The target is an XRE family transcriptional regulator from Dickeya, possibly just one domain of it.

Target sequence: MQTEEQRRAFGQRLKALRNQQRRTQKDIAARIGVQLSQYNKYESGMHIPPADKLIQLSELFSTTIDHLLRGSHDELAPISNTRLMERFKALAQCLPEEQETVIKLIDAVVVKHRVESAMRPIDQEKDN

Starting antibody Fv, numbered sequentially along each chain: VH: QVQLVQSGAEVKKPGASVKVSCKGSGYTFTRYDIHWVRQAPGQRLEWIGEIDTYYGATRYNQKFKGRVTLTVDISASTAYMELSSLRSEDTAVYYCARNEYSENYDFIWGQGTLVTVSS VL: DVVMTQSPLSLPVTPGEPASISCRSSQSHVDPDVEIEVNWYLQKPGQSPQLLIYGDSNRYSGVPDRFSGSGSGTDFTLKISRVEAEDVGVYYCMQDIIPPATFGQGTKVEIK

This is the structural model for those sequences.
């Protein structure tokens, strides 16, 4: 994050993430406890937030600090669900065949969700 | 005591350059941006630009871009503003000011430096 | 550039009475989600400017509570609940959200 280009790219990623949540800069600034003028400088690339603010932003936007600072060419969607993340970490220790089975289940669930969303919302019973 | 002490008044001819210094004391220099603002006689305050004292990143008022250069010397806790190709309308009091770039809004001004440009 | 317009430009006051200075910005947003905030400075005679209010309504450390700021959108106000003789000088509003940072014309407050 030493070059002007790298700082500008960081600021653009912050702006994109904030826009995805449809929040104002003032709202984000309030949530992480900084002045609006300071948050504005993060998005313009004038400043890089200190470590504690990077942590807060990563949590707020459901992403990693690595993604905020560096981006990625082959990024996965951020995973904010802690229970889900823990299961994925455990799955990494399983046999390749077991991992493949779970991948097929994930694909099936994602396809089902997309079909239901494209047709109309379907209320699910909350049995979680 | 937090202080920003600027260099003394300067008299310059059109076409010359001026370099104004701004020394910070009584605080951690790299925790604060340095802004530069001028006030010509009878005119409103006019923002020139700012510099991040840690990374050296700058933002300039486009009106001055190409003529103004902001720099810092961290070891001397000193910021500099150099304005080139001076014109008579550049006659003004030039201020530096600090603002914390983290969580607070802590904007403190130097005493000002009169720059007079006369033929 | 965001133009900041102050009213009035000259404000004679009687000590002990309230005073109000208004500041209007030429725009309230850069994008729909980047809003302007206003800061207020006082430049006493022969002195450099000093911060009074930041982020529309927050008093800077050491500023008396007779000073208050308010506003939103394009309309912002500085109020002095009871003017004192030491409050004379030129008051400036300023925005630093949309580069370049810009100041109002100033409001000269003097004892009448």
């Amino acid at each position: 994050m030493q070059t002007e280009e790298q700082r500008r790219a960081f600021g653009q990623r912050l702006k994109a993430l904030r826009n995805q949540q449809r929040r104002t800069q003032k709202d984000i600034a309030a949530r992480i406890g900084v002045q609006l003028s300071q948050y504005n400088k993060y998005e313009s690339g004038m400043h890089i937030p200190p470590a504690d603010k990077l942590i807060q932003l990563s949590e707020l936007f459901s992403t990693t600090i690595d993604h905020l600072l560096r981006g990625s060419h082959d990024e996965l969607a951020p995973i904010s669900n802690t229970r889900l993340m823990e299961r994925f970490k455990a799955l990494a220790q399983c046999l390749p065949e077991e991992q493949e089975t779970v991948i097929k289940l994930i694909d099936a669930v994602v396809v089902k969700h997309r079909v239901e969303s494209a047709m109309r919302p379907i209320d699910q019973e909350k049995d979680n | 005591q937090v202080q920003l002490v600027q260099s003394g008044a300067e008299v310059k001819k059109p076409g010359a350059s001026v370099k104004v210094s701004c020394k910070g004391s009584g605080y951690t220099f790299t925790r604060y941006d340095i802004h530069w603002v001028r006030q010509a006689p009878g005119q409103r305050l006019e923002w020139i630009g700012e510099i991040d004292t840690y990374y050296g990143a700058t933002r300039y008022n486009q009106k001055f871009k190409g003529r103004v250069t902001l720099t810092v010397d961290i070891s001397a806790s000193t910021a500099y503003m150099e304005l080139s190709s001076l014109r008579s309308e550049d006659t003004a009091v030039y201020y530096c000011a600090r603002n914390e770039y983290s969580e607070n809004y802590d904007f403190i001004w130097g005493q000002g430096t009169l720059v007079t440009v006369s033929s | 550039d965001v133009v900041m317009t102050q009213s009035p430009l000259s404000l004679p006051v009687t000590p002990g009475e309230p005073a109000s200075i208004s500041c209007r910005s030429s725009q309230s947003h850069v994008d729909p989600d980047v809003e302007i905030e206003v800061n207020w400075y006082l430049q006493k005679p022969g002195q450099s400017p000093q911060l009074l209010i930041y982020g529309d309504s927050n008093r800077y450390s050491g500023v008396p509570d007779r000073f208050s700021g308010s506003g939103s959108g394009t309309d912002f106000t500085l109020k002095i609940s009871r003017v004192e003789a030491e409050d004379v000088g030129v008051y400036y509003c300023m925005q630093d959200i949309i580069p370049p940072a810009t100041f109002g014309q100033g409001t000269k407050v003097e004892i009448k």

All structures and binding effects here are inferred by computation, and none has been measured.

## Step 1: heavy 100, light 37

Heavy E100D + light E37F is predicted to be strongly deleterious. In the starting design, heavy Glu100 in CDR-H3 only grazes target Gln38, while light Glu37 in CDR-L1 rests against target Leu36. One acid gets shorter and the other becomes a bulky aromatic. The variant cannot be placed reliably on the target, so there are no new contacts to explain the loss. The starting design remains the incumbent.

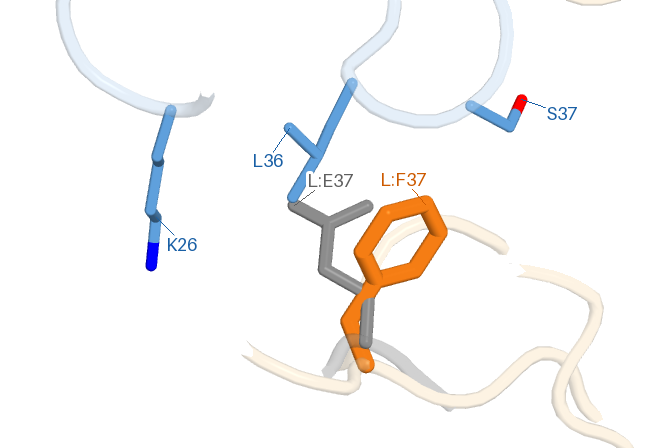
Light E37F is shown near target Lys26, Leu36 and Ser37, with the old side chain gray, the new one orange and target residues blue. Throughout, dashed lines are the polar contacts of just the one model drawn; only those that persist from model to model count as bonds in the text.

## Step 2: heavy 99, light 99

The prediction for heavy N99E + light P99V is beneficial. Heavy Asn99 in CDR-H3 hardly reaches target Lys41, whereas the longer, negatively charged glutamate forms a salt bridge with it. Light position 99 in CDR-L3 has no stable contact before or after. Elsewhere, heavy Tyr55 settles against target Arg7 and Ile48, and heavy Tyr101 against target Gln38. The new charge pair is a plausible explanation, though the edits are not tested separately. Both enter the incumbent.

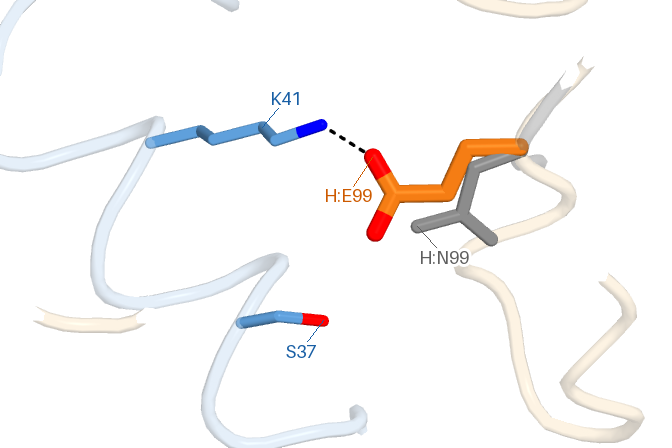
Heavy N99E is shown with target Ser37 and Lys41, the old binder overlaid on the new pose.

## Step 3: heavy 105, light 34 and 97

Together, heavy Y105N + light V34L + light I97L are predicted to be deleterious and are dropped. Heavy Asn105 in CDR-H3 still meets target Gln35, but without a ring. Light Leu34 in CDR-L1 keeps target Gln25 and adds Leu36. In CDR-L3, light Leu97 retains packing against target Leu36 and Ser37 but loses the backbone hydrogen bond to Asn40. Losing the ring or that bond may outweigh the gains, which include a salt bridge from light Glu37 to target Lys26.

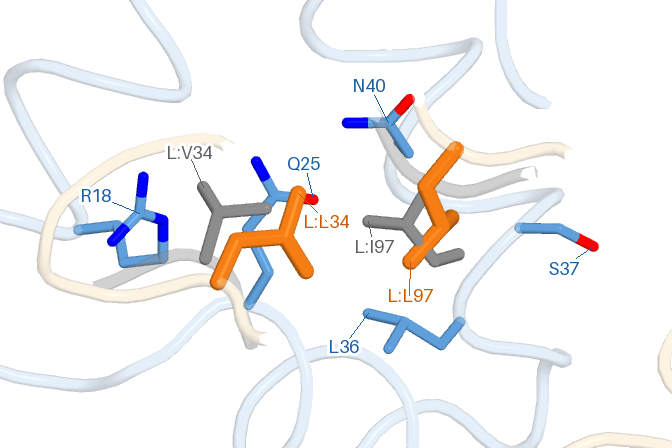
Light I97L and V34L appear with target Arg18, Gln25, Leu36, Ser37 and Asn40.

## Step 4: heavy 54, light 97

Heavy Y54L + light I97V is predicted to be deleterious, so the incumbent stays. Heavy Tyr54 in CDR-H2 has no steady partner, while leucine reaches target Val110 and Val111 and makes a backbone hydrogen bond to Arg114. The smaller light Val97 holds target Leu36 and Asn40 but lets go of Ser37, perhaps filling that patch less well. Heavy Tyr55 also loses its packing, and light Asp33 parts from target Thr24.

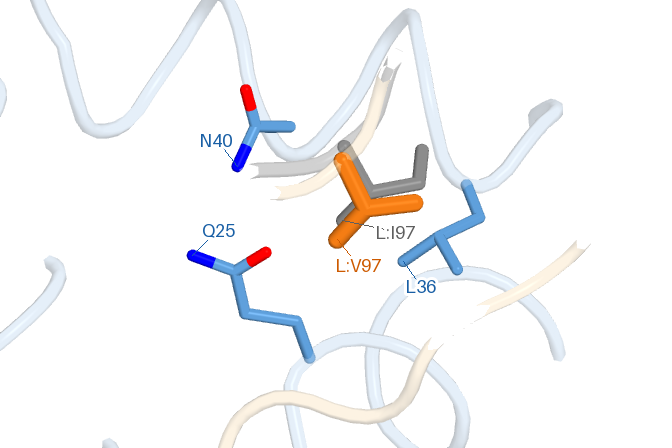
Light I97V is shown with target Gln25, Leu36 and Asn40, the old binder superimposed on the new pose.

## Step 5: light 36 and 54

A deleterious effect is predicted for light I36L + light Y54L, and neither is kept. Light Ile36 in CDR-L1 brushes target Lys26, and leucine makes no lasting contact. At light framework position 54, tyrosine and leucine both just skim target Gln35. Heavy Tyr55 slips off target Ile48, but these small differences do not clearly explain the result.

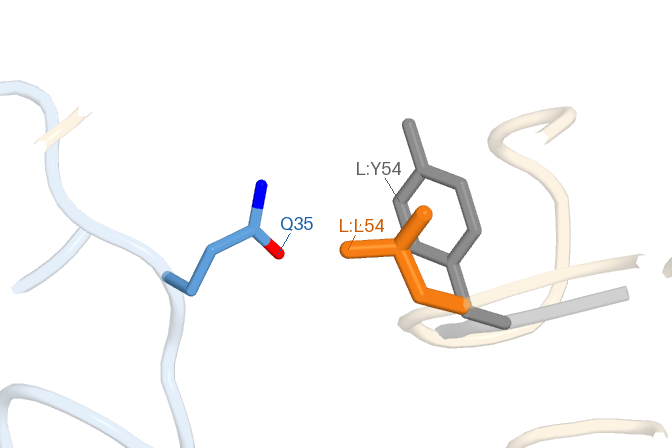
Light Y54L is drawn beside target Gln35.

## Step 6: heavy 50, 101 and 102

Heavy E50D + Y101Q + S102R is predicted to be neutral, leaving the incumbent in place. In CDR-H2, the shorter heavy Asp50 preserves both the salt bridge to target Lys41 and the contact with Met46. In CDR-H3, heavy Gln101 keeps target Gln38 and trades packing against His47 for hydrogen bonds to Ser37 and Lys41. Heavy position 102 stays peripheral. Polar bonds may be making up for the missing ring.

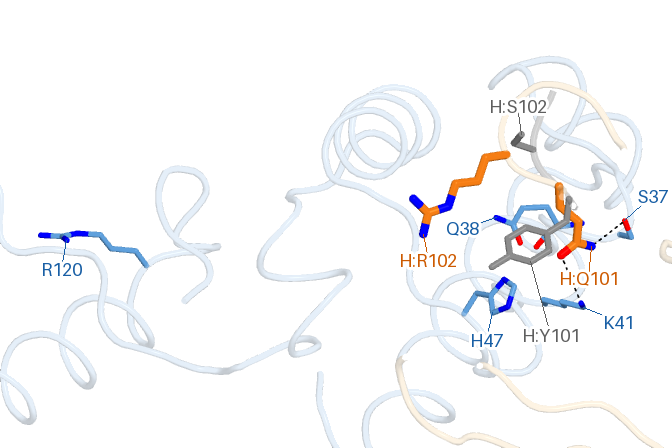
Heavy Y101Q and S102R appear with target Ser37, Gln38, Lys41 and His47.

## Step 7: heavy 31, light 31

For heavy R31K + light D31G, the predicted effect is neutral, and the pair is not adopted. Heavy position 31 in CDR-H1 has no settled contact with either basic side chain. Glycine in CDR-L1 removes the salt bridge between light Asp31 and target Lys15, and light Asp33 loses target Thr24. That bridge seems dispensable, as can happen when water solvates both charges well.

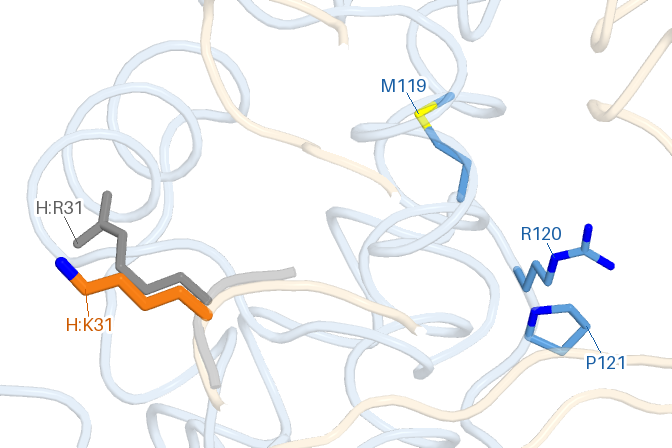
Heavy R31K is shown with target Met119, Arg120 and Pro121.

## Step 8: heavy 33 and 55

The pair heavy D33H + Y55Q is predicted to be deleterious and is set aside. Heavy Asp33 in CDR-H1 forms a salt bridge with target Lys41 and a hydrogen bond to His47. Histidine makes neither, merely lying against target Lys41 and Met46. In CDR-H2, heavy Gln55 touches target Met1 in place of Arg7 and Ile48. Removing an acid beside the lysine is a likely cost, though it cannot be separated from removing the tyrosine.

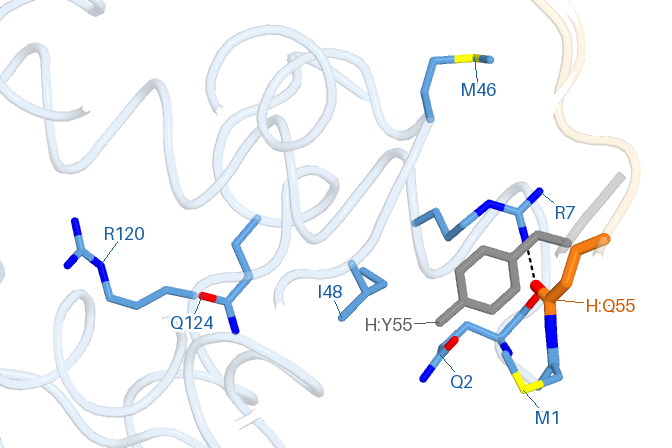
Heavy Y55Q appears with target residues including Met1, Arg7, Met46 and Ile48.

## Step 9: heavy 55, light 36

Heavy Y55D + light I36V is predicted to be deleterious, and the incumbent holds. Heavy Asp55 gains a salt bridge to target Arg7 but gives up the ring's packing against Arg7 and Ile48. Light Val36 loses the faint touch on target Lys26, and heavy Asp52 no longer hydrogen bonds to target His47. A small acid may be a poor substitute for tyrosine beside a hydrophobic residue, although the light edit could also contribute.

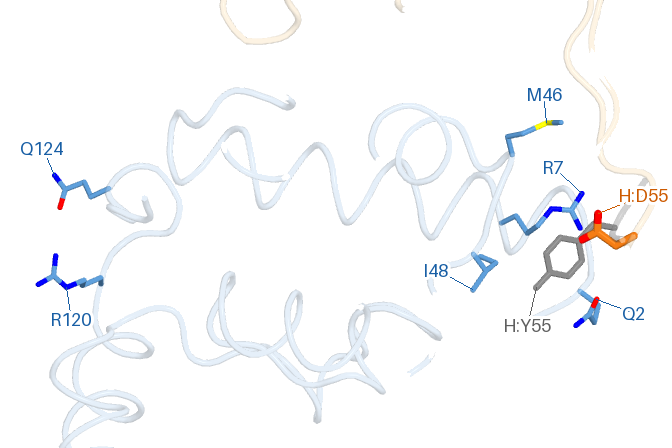
Heavy Y55D is drawn with target residues including Arg7, Met46 and Ile48.

## Step 10: heavy 54 and 102

A neutral result is predicted for heavy Y54E + S102G, so neither carries forward. Heavy position 54 stays unengaged, and glycine at heavy 102 removes only a glancing contact with target Gln35. Heavy Tyr101 gains packing and a hydrogen bond with target Lys41, while heavy Tyr55 leaves target Arg7 and Ile48. Either these changes offset each other or the lost packing matters only modestly.

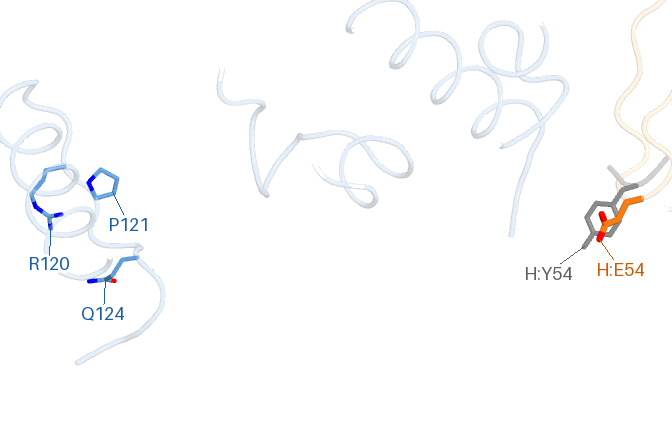
Heavy Y54E is shown with target Arg120, Pro121 and Gln124.

## Step 11: heavy 103 and 105, light 97

Combining heavy E103K + heavy Y105S + light I97N is predicted to be deleterious, and all are discarded. Heavy position 103 in CDR-H3 keeps its backbone hydrogen bond to target Gln35 despite the charge reversal. Heavy Ser105 only grazes that glutamine, where tyrosine packs against it. Light Asn97 retains target Leu36 and Asn40 but loses Ser37, as valine does. Thinner packing is a reasonable explanation, even with light Glu37 gaining a bridge to target Lys26.

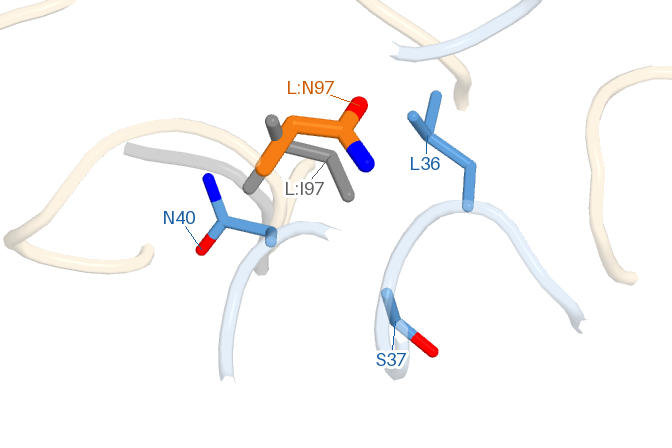
Light I97N appears with target Leu36, Ser37 and Asn40.

## Step 12: heavy 35 and 103

Heavy H35I + E103N is predicted to be deleterious, leaving the incumbent unchanged. Heavy His35 in CDR-H1 lightly touches target Lys41, and isoleucine has no steady contact. Heavy Asn103 loses the backbone hydrogen bond to target Gln35 and just brushes Gly33. Since lysine preserves that bond, loop placement may matter more than charge here. A hydrophobic residue near the target lysine could also be unfavorable.

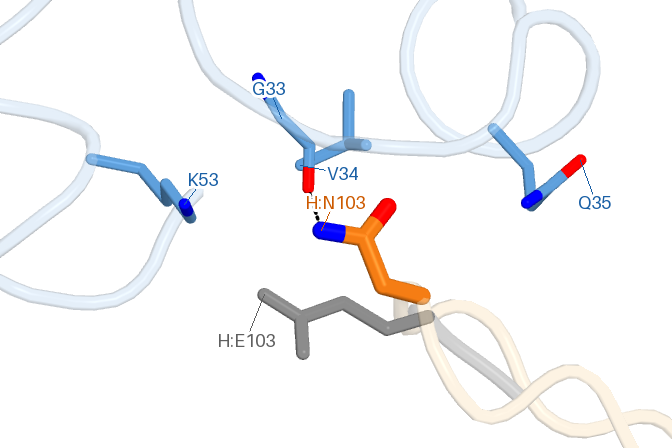
Heavy E103N is shown with target Gly33, Val34, Gln35 and Lys53.

## Step 13: heavy 52 and 57

In CDR-H2, heavy D52N + A57V is predicted to be neutral and is not retained. Heavy Asp52 packs against and hydrogen bonds to target His47, whereas asparagine, whose amide can donate a hydrogen bond, binds the backbone of target Met46. Heavy position 57 contacts that methionine as either alanine or valine. This patch appears to accept similar side chains, even though heavy Tyr55 loses target Ile48.

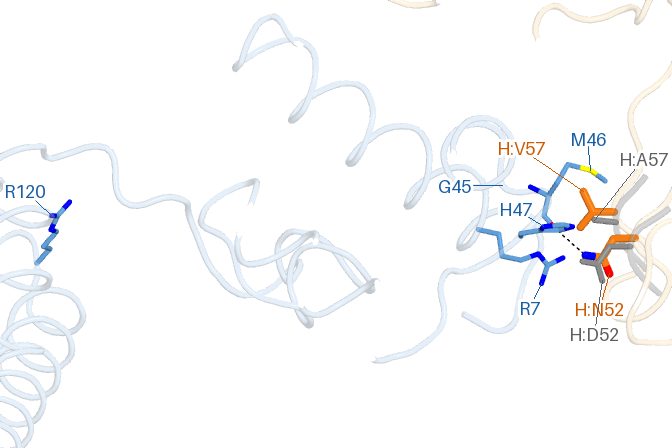
Heavy D52N and A57V appear with target residues including Gly45, Met46 and His47.

## Step 14: heavy 101 and 104, light 96

Heavy Y101W + heavy N104E + light D96E is predicted to be beneficial and becomes the incumbent. Heavy Trp101 keeps the tyrosine's contacts with target Gln38 and His47, extends to Gln35 and Lys41, and hydrogen bonds to Ser37. In CDR-L3, light Glu96 packs against target Ser37, which the shorter aspartate scarcely reaches. Heavy position 104 in CDR-H3 has no stable partner either way. Fuller coverage around target Ser37 probably helps, but no single edit can take the credit.

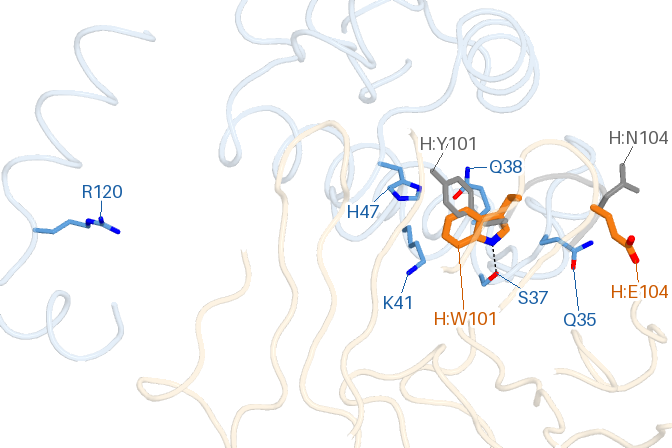
Heavy Y101W and N104E are drawn with target Gln35, Ser37, Gln38, Lys41 and His47.

## Step 15: heavy 59, light 54 and 97

The prediction for heavy R59T + light Y54P + light I97L is strongly deleterious, so the incumbent stands. Heavy Arg59 in CDR-H2 sits near the like charge of target Lys41, but it also hydrogen bonds to Asn40 and leans on Met46. Threonine loses all of this. Light Leu97 again lacks the backbone hydrogen bond to target Asn40, though it packs there. Light Pro54 still meets target Gln35 but may strain the framework. The whole pose shifts, making the cost hard to assign.

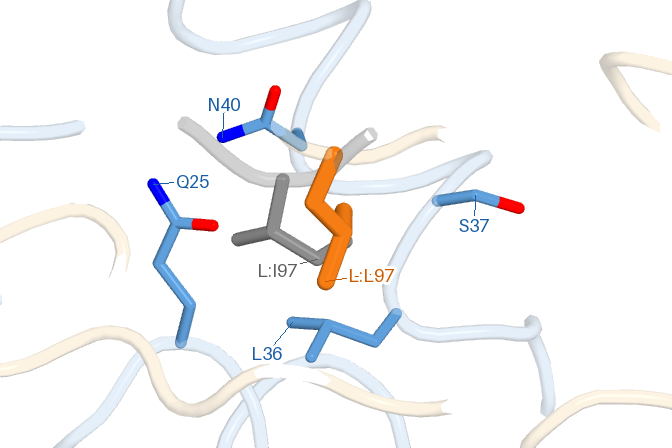
Light I97L is shown with target Gln25, Leu36, Ser37 and Asn40.

## Step 16: heavy 29 and 101

Heavy F29S + W101Y is predicted to be beneficial, and both edits are kept. The restored heavy Tyr101 holds all the tryptophan's contacts, adding packing against target Ser37 and a hydrogen bond to Lys41. Its hydroxyl can both donate and accept, which may suit this polar patch. Heavy position 29 in CDR-H1 makes no steady contact as either residue, so any effect it has is presumably indirect. Tyrosine now reaches more of the target than before step 14, suggesting that its surroundings matter.

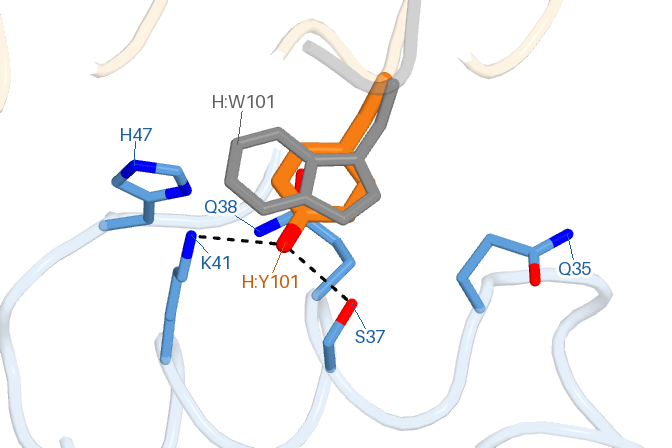
Heavy W101Y appears with target Gln35, Ser37, Gln38, Lys41 and His47.

The best design overall carries heavy F29S + N99E + N104E and light D96E + P99V. It is predicted to be far better than the start, with a confidently modelled interface.

Final sequence: VH: QVQLVQSGAEVKKPGASVKVSCKGSGYTSTRYDIHWVRQAPGQRLEWIGEIDTYYGATRYNQKFKGRVTLTVDISASTAYMELSSLRSEDTAVYYCAREEYSEEYDFIWGQGTLVTVSS VL: DVVMTQSPLSLPVTPGEPASISCRSSQSHVDPDVEIEVNWYLQKPGQSPQLLIYGDSNRYSGVPDRFSGSGSGTDFTLKISRVEAEDVGVYYCMQEIIVPATFGQGTKVEIK

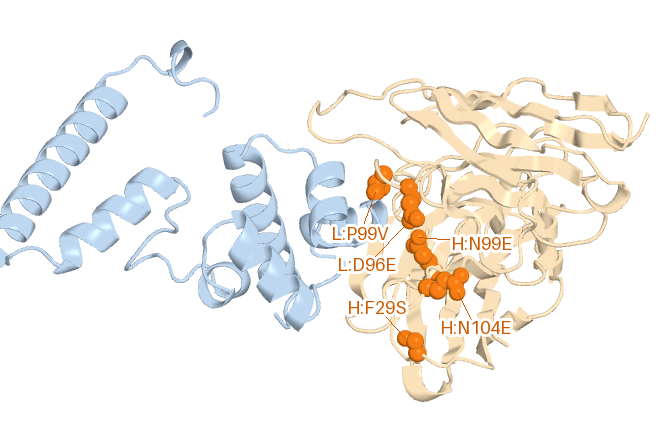
The whole final complex is shown with the target pale blue, the binder pale orange and side chains that differ from the start as orange spheres.

The predictions favor acids around target Lys41, supplied here by heavy Asp33, Glu50 and Glu99 and light Glu96. Beside them, they favor an aromatic that can hydrogen bond at heavy 101, spanning target Gln35, Ser37, Gln38, Lys41 and His47. Isoleucine appears to suit light 97, combining packing against target Leu36 and Ser37 with a backbone hydrogen bond to Asn40. Every replacement tried there fares worse, though always alongside other edits.

Around this core, the favored design places heavy Tyr55 against target Arg7 and Ile48, heavy Ala57 and Arg59 against target Met46, and light Glu35 and Glu37 in salt bridges with target Lys26. There seems to be more freedom at heavy 31, 52, 57 and 102 and at light 31. The predictions argue against removing acids at heavy 33 or light 37, shrinking the tyrosines at heavy 55, heavy 105 or light 54, and discarding heavy Arg59 merely because it lies near a positive charge. Each of these cautions comes from combined edits, so the cost at any one position remains an inference.